Side-chain swaps in a nanobody against the endonuclease VapC

Target, the tRNA(fMet)-specific endonuclease VapC from uncultured Sulfurovum sp.: MSGSNNVLLDSNILIYLSQKKLSIDEVFEDNCKYFISIISYMEILSYNFTSREEENFIHKLLSLFEIIDITKNIADQVIKLKKQRKIKLPDAIIVATTLHKNMTLYTNDQQLHSVENLKTKFFSVTH

Starting nanobody: QVQLQESGGGLVQPGGSLRLSCTASESDYTVLVYGWYRQISGKERELVARIMFVGILADYSDSVKGRFTITRDNTKNTVYLQMNSLKRGDTAVYYCNALYQYDGRFDRIWGQGTQVTVSS

The predicted pose of the binder on its target:
Amino acid sequence: MSGSNNVLLDSNILIYLSQKKLSIDEVFEDNCKYFISIISYMEILSYNFTSREEENFIHKLLSLFEIIDITKNIADQVIKLKKQRKIKLPDAIIVATTLHKNMTLYTNDQQLHSVENLKTKFFSVTH
Amino acid sequence: QVQLQESGGGLVQPGGSLRLSCTASESDYTVLVYGWYRQISGKERELVARIMFVGILADYSDSVKGRFTITRDNTKNTVYLQMNSLKRGDTAVYYCNALYQYDGRFDRIWGQGTQVTVSS
Repeated sequence: MSGSNNVLLDSNILIYLSQKKLSIDEVFEDNCKYFISIISYMEILSYNFTSREEENFIHKLLSLFEIIDITKNIADQVIKLKKQRKIKLPDAIIVATTLHKNMTLYTNDQQLHSVENLKTKFFSVTH
Repeated sequence: QVQLQESGGGLVQPGGSLRLSCTASESDYTVLVYGWYRQISGKERELVARIMFVGILADYSDSVKGRFTITRDNTKNTVYLQMNSLKRGDTAVYYCNALYQYDGRFDRIWGQGTQVTVSS
């Protein structure tokens, strides 16, 4: 994929958008295609949202993204990652998906910046 | 290519009202966010209002809250900015902006701008 950036969104980025702790202008950039992992889909929709407006926003927003399943190839990369470093399974799935699909990960988790060959964009969230 | 066409600018007295319109040229795109921005002479472009494709999520700058209302008509692919109680400090070029999705990609585009002048 040349001339564009394929982006995997961490579930916290989407939740912060629904809470207005991040703006659409900060996250969505020109000439980018946005994806989520199936693990993020499960995490986001299992939330107990406090308002119908927030819930409707999230459902609409998720409909815009392609969902990436956990394939055996991704699972094999998760296994390799967990043998190489101390990383929890949900994070390992996000990292493995990003690496396998040659994407950039949007996240607010600074610990992931240390993962070798992982392209990240970090977002700061103010209280 | 998507294009945005603004209209509705002009000259108005303080306390008056104007309604700006912004229409996207094609209907095959999903517009996520429409925004109205303005550039006051000698200053940087600033957000005035924006509205998500989920209709009740509108944001306003503090300087226009209570006076301006952004609305969206998806059947006409159009966004409106109702500007009431206009002040001389509202004089600016007003730009429409859209963040939209086409062919699996997100892109942002600006209109050419429409002049709003508040003067007696």

The site on VapC combines nonpolar residues (I24, F28, F57, L61, L64, F65), charged ones such as K20, D25 and D30, and a strand running from N31 to Y34. The nanobody meets it with all three binding loops (CDRs) and framework residue Y37. Residues are numbered sequentially along each chain, not by an antibody scheme.

Every structure and binding effect here is computed, not measured. Each step alters the parent sequence, meaning the best design so far.

Step 1. In CDR3, F106 lies against target F28, Y34, L64 and F65, and its backbone hydrogen-bonds to that of N31 and C32. What does F106L do?

Result: Predicted binding is weaker, so the parent sequence stays. The variant cannot be placed reliably, but leucine may be too small to replace the ring in this nonpolar patch.

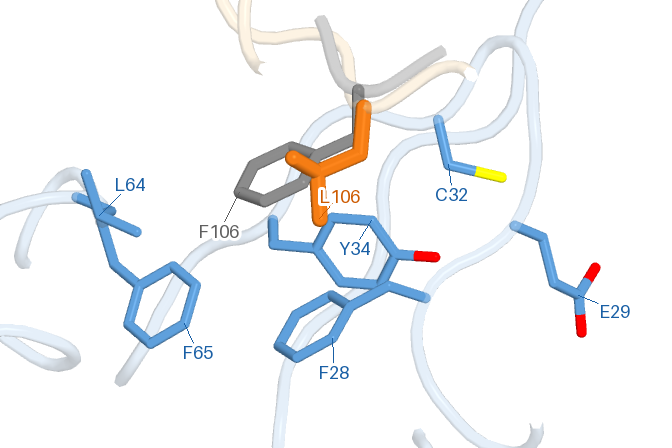
F106L overlaid on the parent pose near target F28, Y34, L64 and F65, with the old side chain gray, the new one orange and target residues blue. In every panel, a dashed line is a polar contact in that particular model; the text counts only contacts that most of the models share.

Step 2. Binder R105 only grazes target N31, C32 and K33. How does R105T fare?

Result: Predicted binding is essentially unchanged, and the swap is not kept. Threonine rests on target N31 and binder Q101 gains contact with target L64, to no evident benefit.

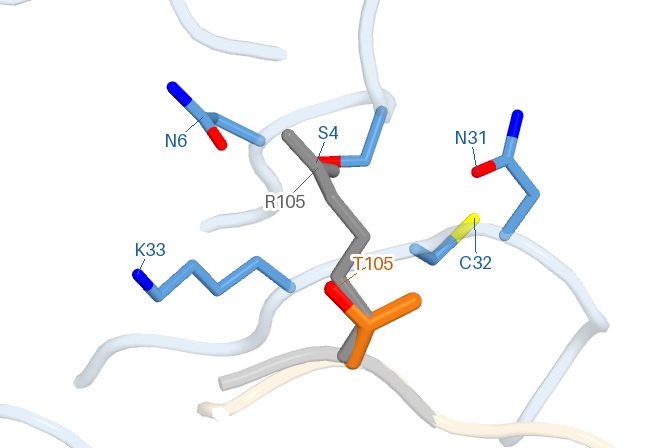
R105T beside target N31, C32 and K33.

Step 3. Binder L32 touches target L64, V33 touches I24, F53 touches K60 and L64, and D59 brushes K20. What follows from L32I, V33L, F53Y and D59K together?

Result: The set is expected to reduce affinity and is dropped. No dependable structure emerges, so contacts cannot identify the cause.

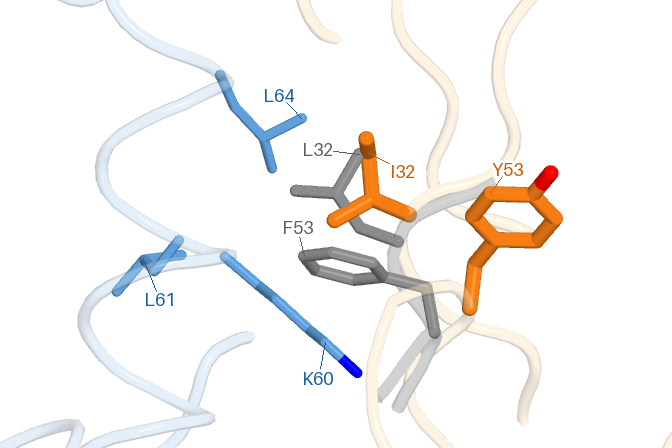
F53Y and L32I with target K60, L61 and L64.

Step 4. In CDR3, D107 hydrogen-bonds to the backbone of target N31. What happens with D107N?

Result: This swap is expected to enhance affinity and enters the parent sequence. N107 only skims target D30 and N31, while binder Q101 and R105 settle against target L64 and K33, respectively. Removing a negative charge near D30 may relieve repulsion.

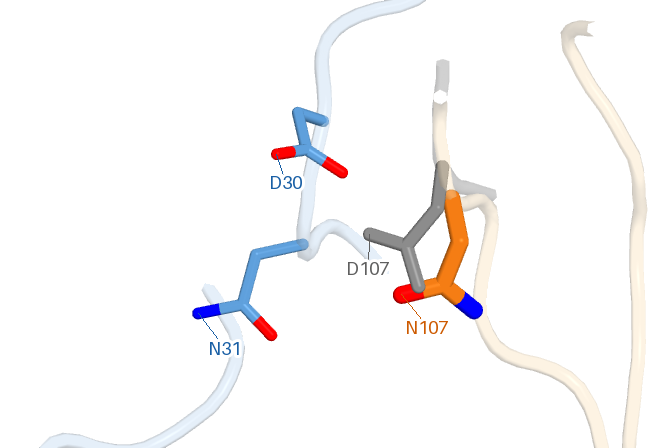
D107N near target D30 and N31.

Step 5. Binder L32 touches target L64, L99 touches F28, and A58 has no lasting contact. Binder R105 now hydrogen-bonds to target S4 and lies along N31 to K33, near that lysine's positive charge. What do L32Y, A58T, L99Y and R105Y do?

Result: Predicted binding is stronger, and all four swaps carry forward. Y32 keeps target L64, T58 brushes K20, Y99 touches I24 and hydrogen-bonds to D25, and Y105 covers N31 to K33. Binder N107 gains a hydrogen bond to target N31, while binder R108 loses its salt bridge to D25. The new hydrogen bonds and less repulsion near K33 may help, though no swap is isolated.

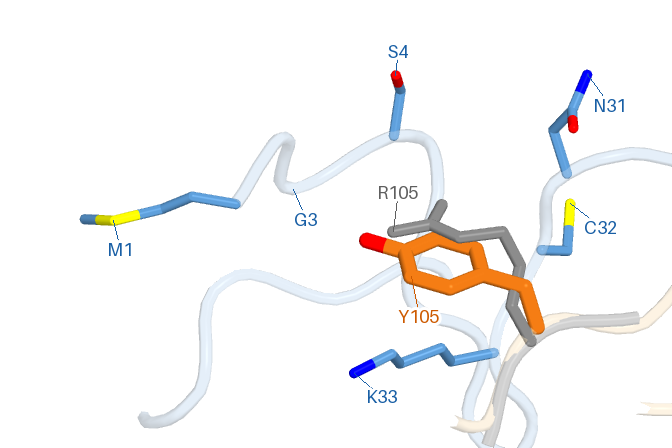
R105Y with target S4, N31, C32 and K33.

Step 6. Binder Y32, Y99 and Y105 hold the contacts just described, and I56 in CDR2 grazes target N56. How do Y32A, I56N, Y99K and Y105R compare?

Result: Predicted binding is much weaker, and the parent sequence stands. Binder A32 and N56 scarcely reach target L64 and E53, K99 hydrogen-bonds to the target F28 backbone, and R105 rests on K33. Among other shifts, binder F106 loses target F65. Giving up three aromatic rings plausibly costs packing, but their separate effects are unknown.

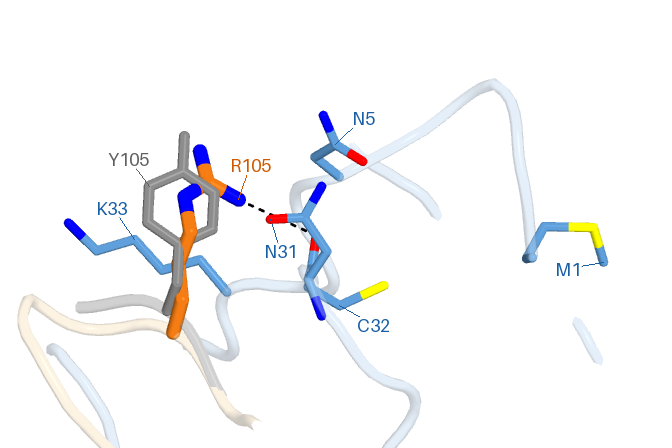
Y105R beside target N31, C32 and K33.

Step 7. Binder R108 forms a salt bridge and a backbone hydrogen bond with target D30. What is the effect of R108G?

Result: The swap is expected to reduce affinity and is discarded. Glycine keeps the backbone bond but loses the salt bridge, and binder Y37 and Y99 lose their hydrogen bonds to target D25. Arginine probably both complements this acidic area and steadies the loop.

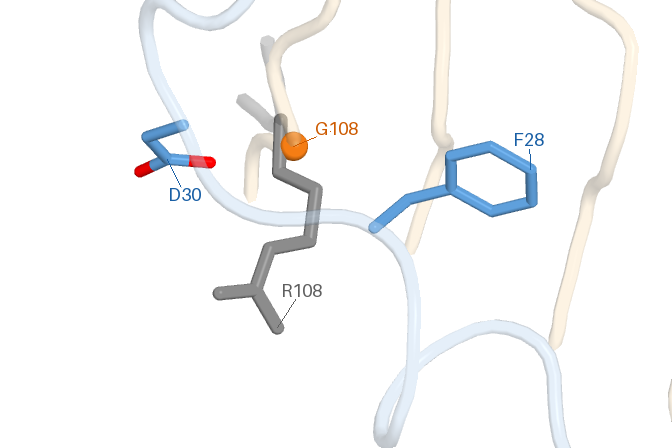
R108G near target F28 and D30.

Step 8. In CDR2, F53 nestles among target F57, K60, L61 and L64, while D103 in CDR3 brushes target K33. What comes of F53Y with D103G?

Result: The pair is expected to reduce affinity sharply and is not kept. With no trustworthy placement, this step cannot separate the two swaps.

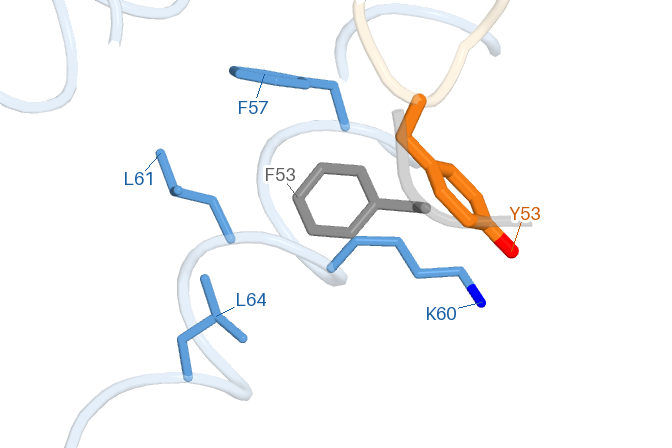
F53Y among target F57, K60, L61 and L64.

Step 9. Binder N107 touches target N31 and hydrogen-bonds to its backbone. What does N107M do?

Result: Expected affinity stays about level, and N107 remains. Methionine touches N31 without the hydrogen bond, suggesting that avoiding negative charge matters more here than that bond.

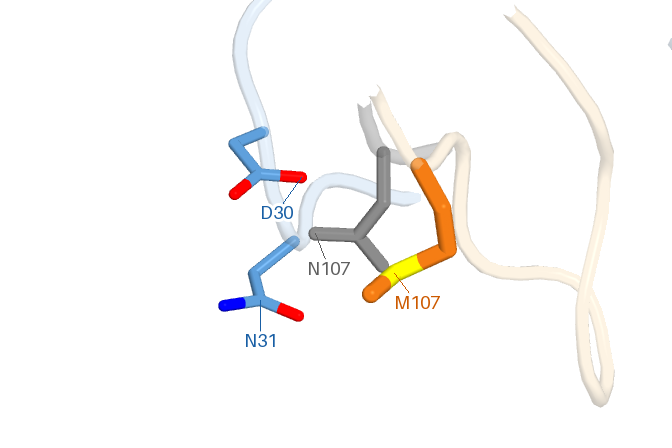
N107M next to target D30 and N31.

Step 10. Binder F53 and F106 occupy their largely nonpolar patches, Y105 lines the target strand, and G104 skims target C32 and K33. How do F53Y, G104W, Y105R and F106W fare?

Result: Predicted binding is far weaker, so none is retained. No reliable complex is obtained. The larger rings may crowd the interface, but that is conjecture.

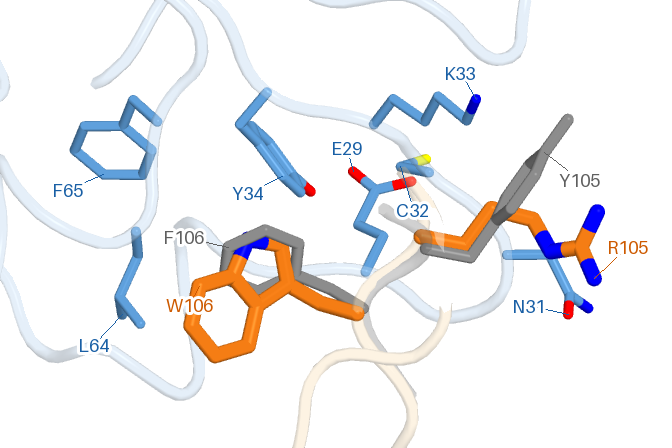
F106W and Y105R overlaid on the parent pose near target N31 to Y34, L64 and F65.

Step 11. Binder F53 contacts target F57, K60, L61 and L64. What does F53Y do alone?

Result: It is expected to reduce affinity greatly, and F53 stays. The variant has no dependable pose, but the added hydroxyl probably suits this mostly nonpolar patch poorly. This swap could account for the losses in steps 3, 8 and 10, without clearing its companions.

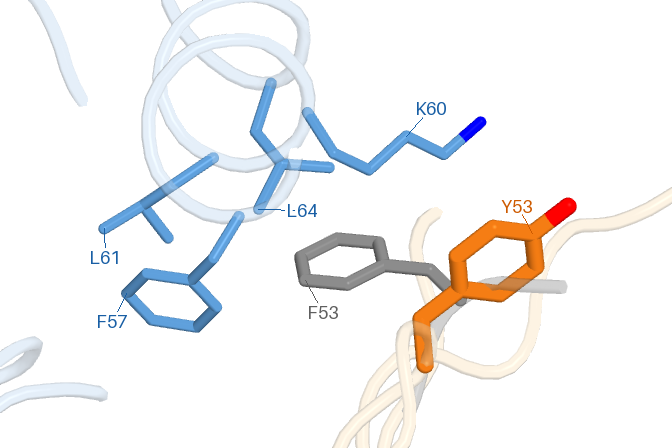
F53Y with target F57, K60, L61 and L64.

Step 12. In CDR2, R50 leans on target I24 and forms a salt bridge with D25. What happens with R50P?

Result: Predicted binding is much weaker, leaving the parent sequence unchanged. Proline makes no persistent contact, and binder Y99, F106 and N107 lose interactions with target D25, F65 and N31, respectively, although binder R108 regains D25. Besides removing a charge pair, proline may distort the backbone.

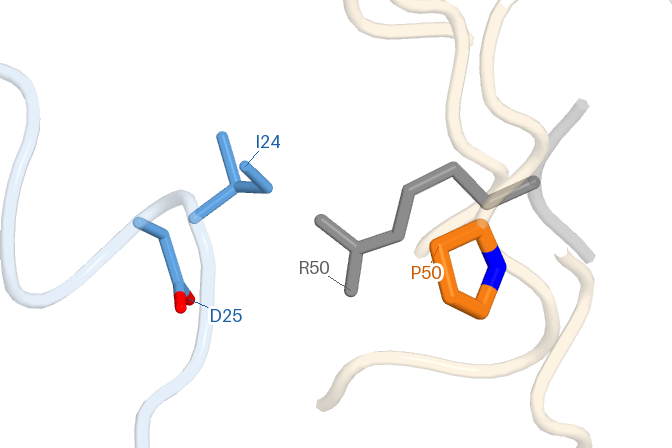
R50P beside target I24 and D25.

Step 13. Binder Y32 touches target L64, R50 pairs with D25, L57 touches F57, and F106 fills the patch around F28. What follows from Y32R, R50Y, L57E and F106D?

Result: These swaps are expected to reduce affinity severely and are dropped. No convincing pose is found. Likely causes include placing charges against nonpolar surfaces and removing the R50 salt bridge.

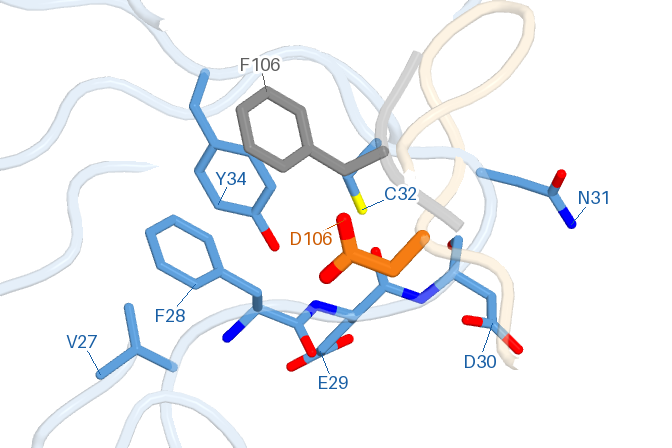
F106D overlaid on the parent pose near target F28, N31, C32 and Y34.

Step 14. In CDR1, Y32 and V33 touch target L64 and I24, respectively. Binder F53 sits in its usual patch, and G104 skims the target strand. What do Y32R, V33I, F53Y and G104R do?

Result: Predicted binding is far weaker, and the parent sequence holds. R32 keeps target L64, I33 adds F28, and R104 touches K33 and forms a salt bridge with E66. Binder Y53 keeps target K60 and hydrogen-bonds to S63 but leaves F57, L61 and L64, while binder F106 loses F65. The lost packing probably outweighs the gains, consistent with step 11.

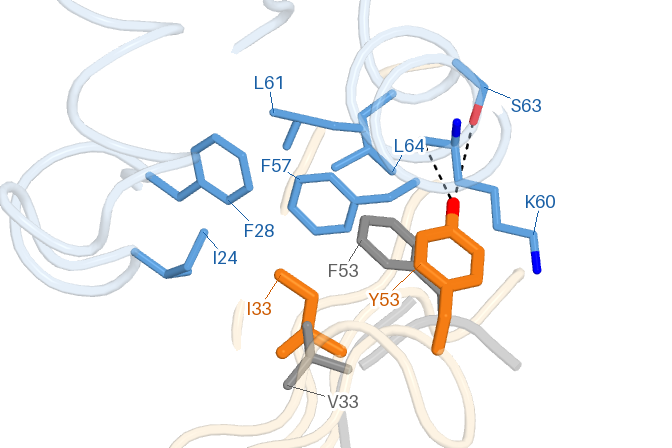
F53Y and V33I with target I24, F28, F57, K60, S63 and L64.

Step 15. Binder V33 touches target I24, and binder L57 touches target F57. How do V33F and L57M fare?

Result: The pair is expected to enhance affinity and joins the parent sequence. F33 spans target I24 and F28, and M57 reaches target S18, K20, E53 and F57. Binder Y37 and Y99 add packing against target D25 and F28, respectively. The larger ring and longer, flexible methionine likely fill the interface better, though neither can be credited alone.

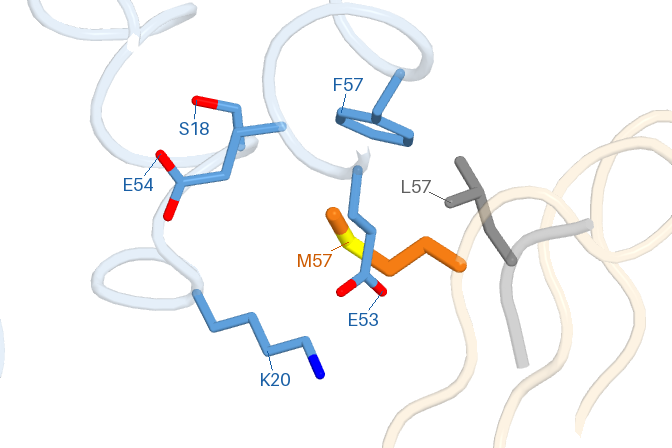
L57M among target S18, K20, E53 and F57.

The best design overall carries L32Y, V33F, L57M, A58T, L99Y, R105Y and D107N. Its predicted binding is much stronger than the starting nanobody's, and its interface is modelled with moderate confidence.

Final sequence: QVQLQESGGGLVQPGGSLRLSCTASESDYTVYFYGWYRQISGKERELVARIMFVGIMTDYSDSVKGRFTITRDNTKNTVYLQMNSLKRGDTAVYYCNAYYQYDGYFNRIWGQGTQVTVSS

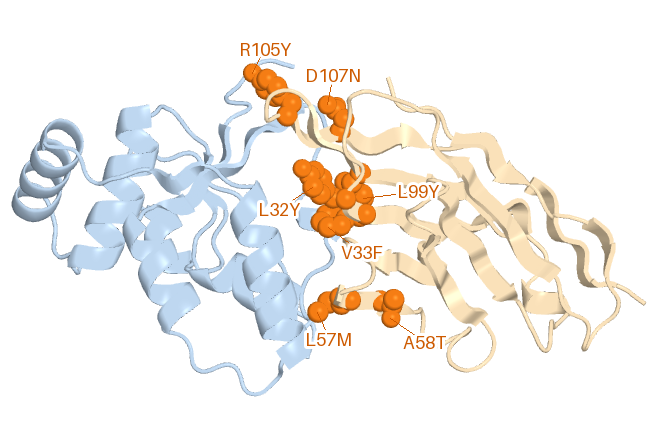
The final complex, with the target pale blue, the binder pale orange and side chains that differ from the start as orange spheres.

The predictions favor phenylalanine at binder positions 53 and 106, against the nonpolar patches that share target L64, with the backbone of F106 paired to the target strand. They favor arginine at binder positions 50 and 108, by the acidic target residues D25 and D30, and an uncharged residue at 107. Favored as groups are binder tyrosines at 32, 99 and 105 with T58, and F33 with M57. They argue against a hydroxyl on the ring at 53, leucine at 106, proline at 50, glycine at 108 and, less certainly, charged side chains facing the target's nonpolar surface.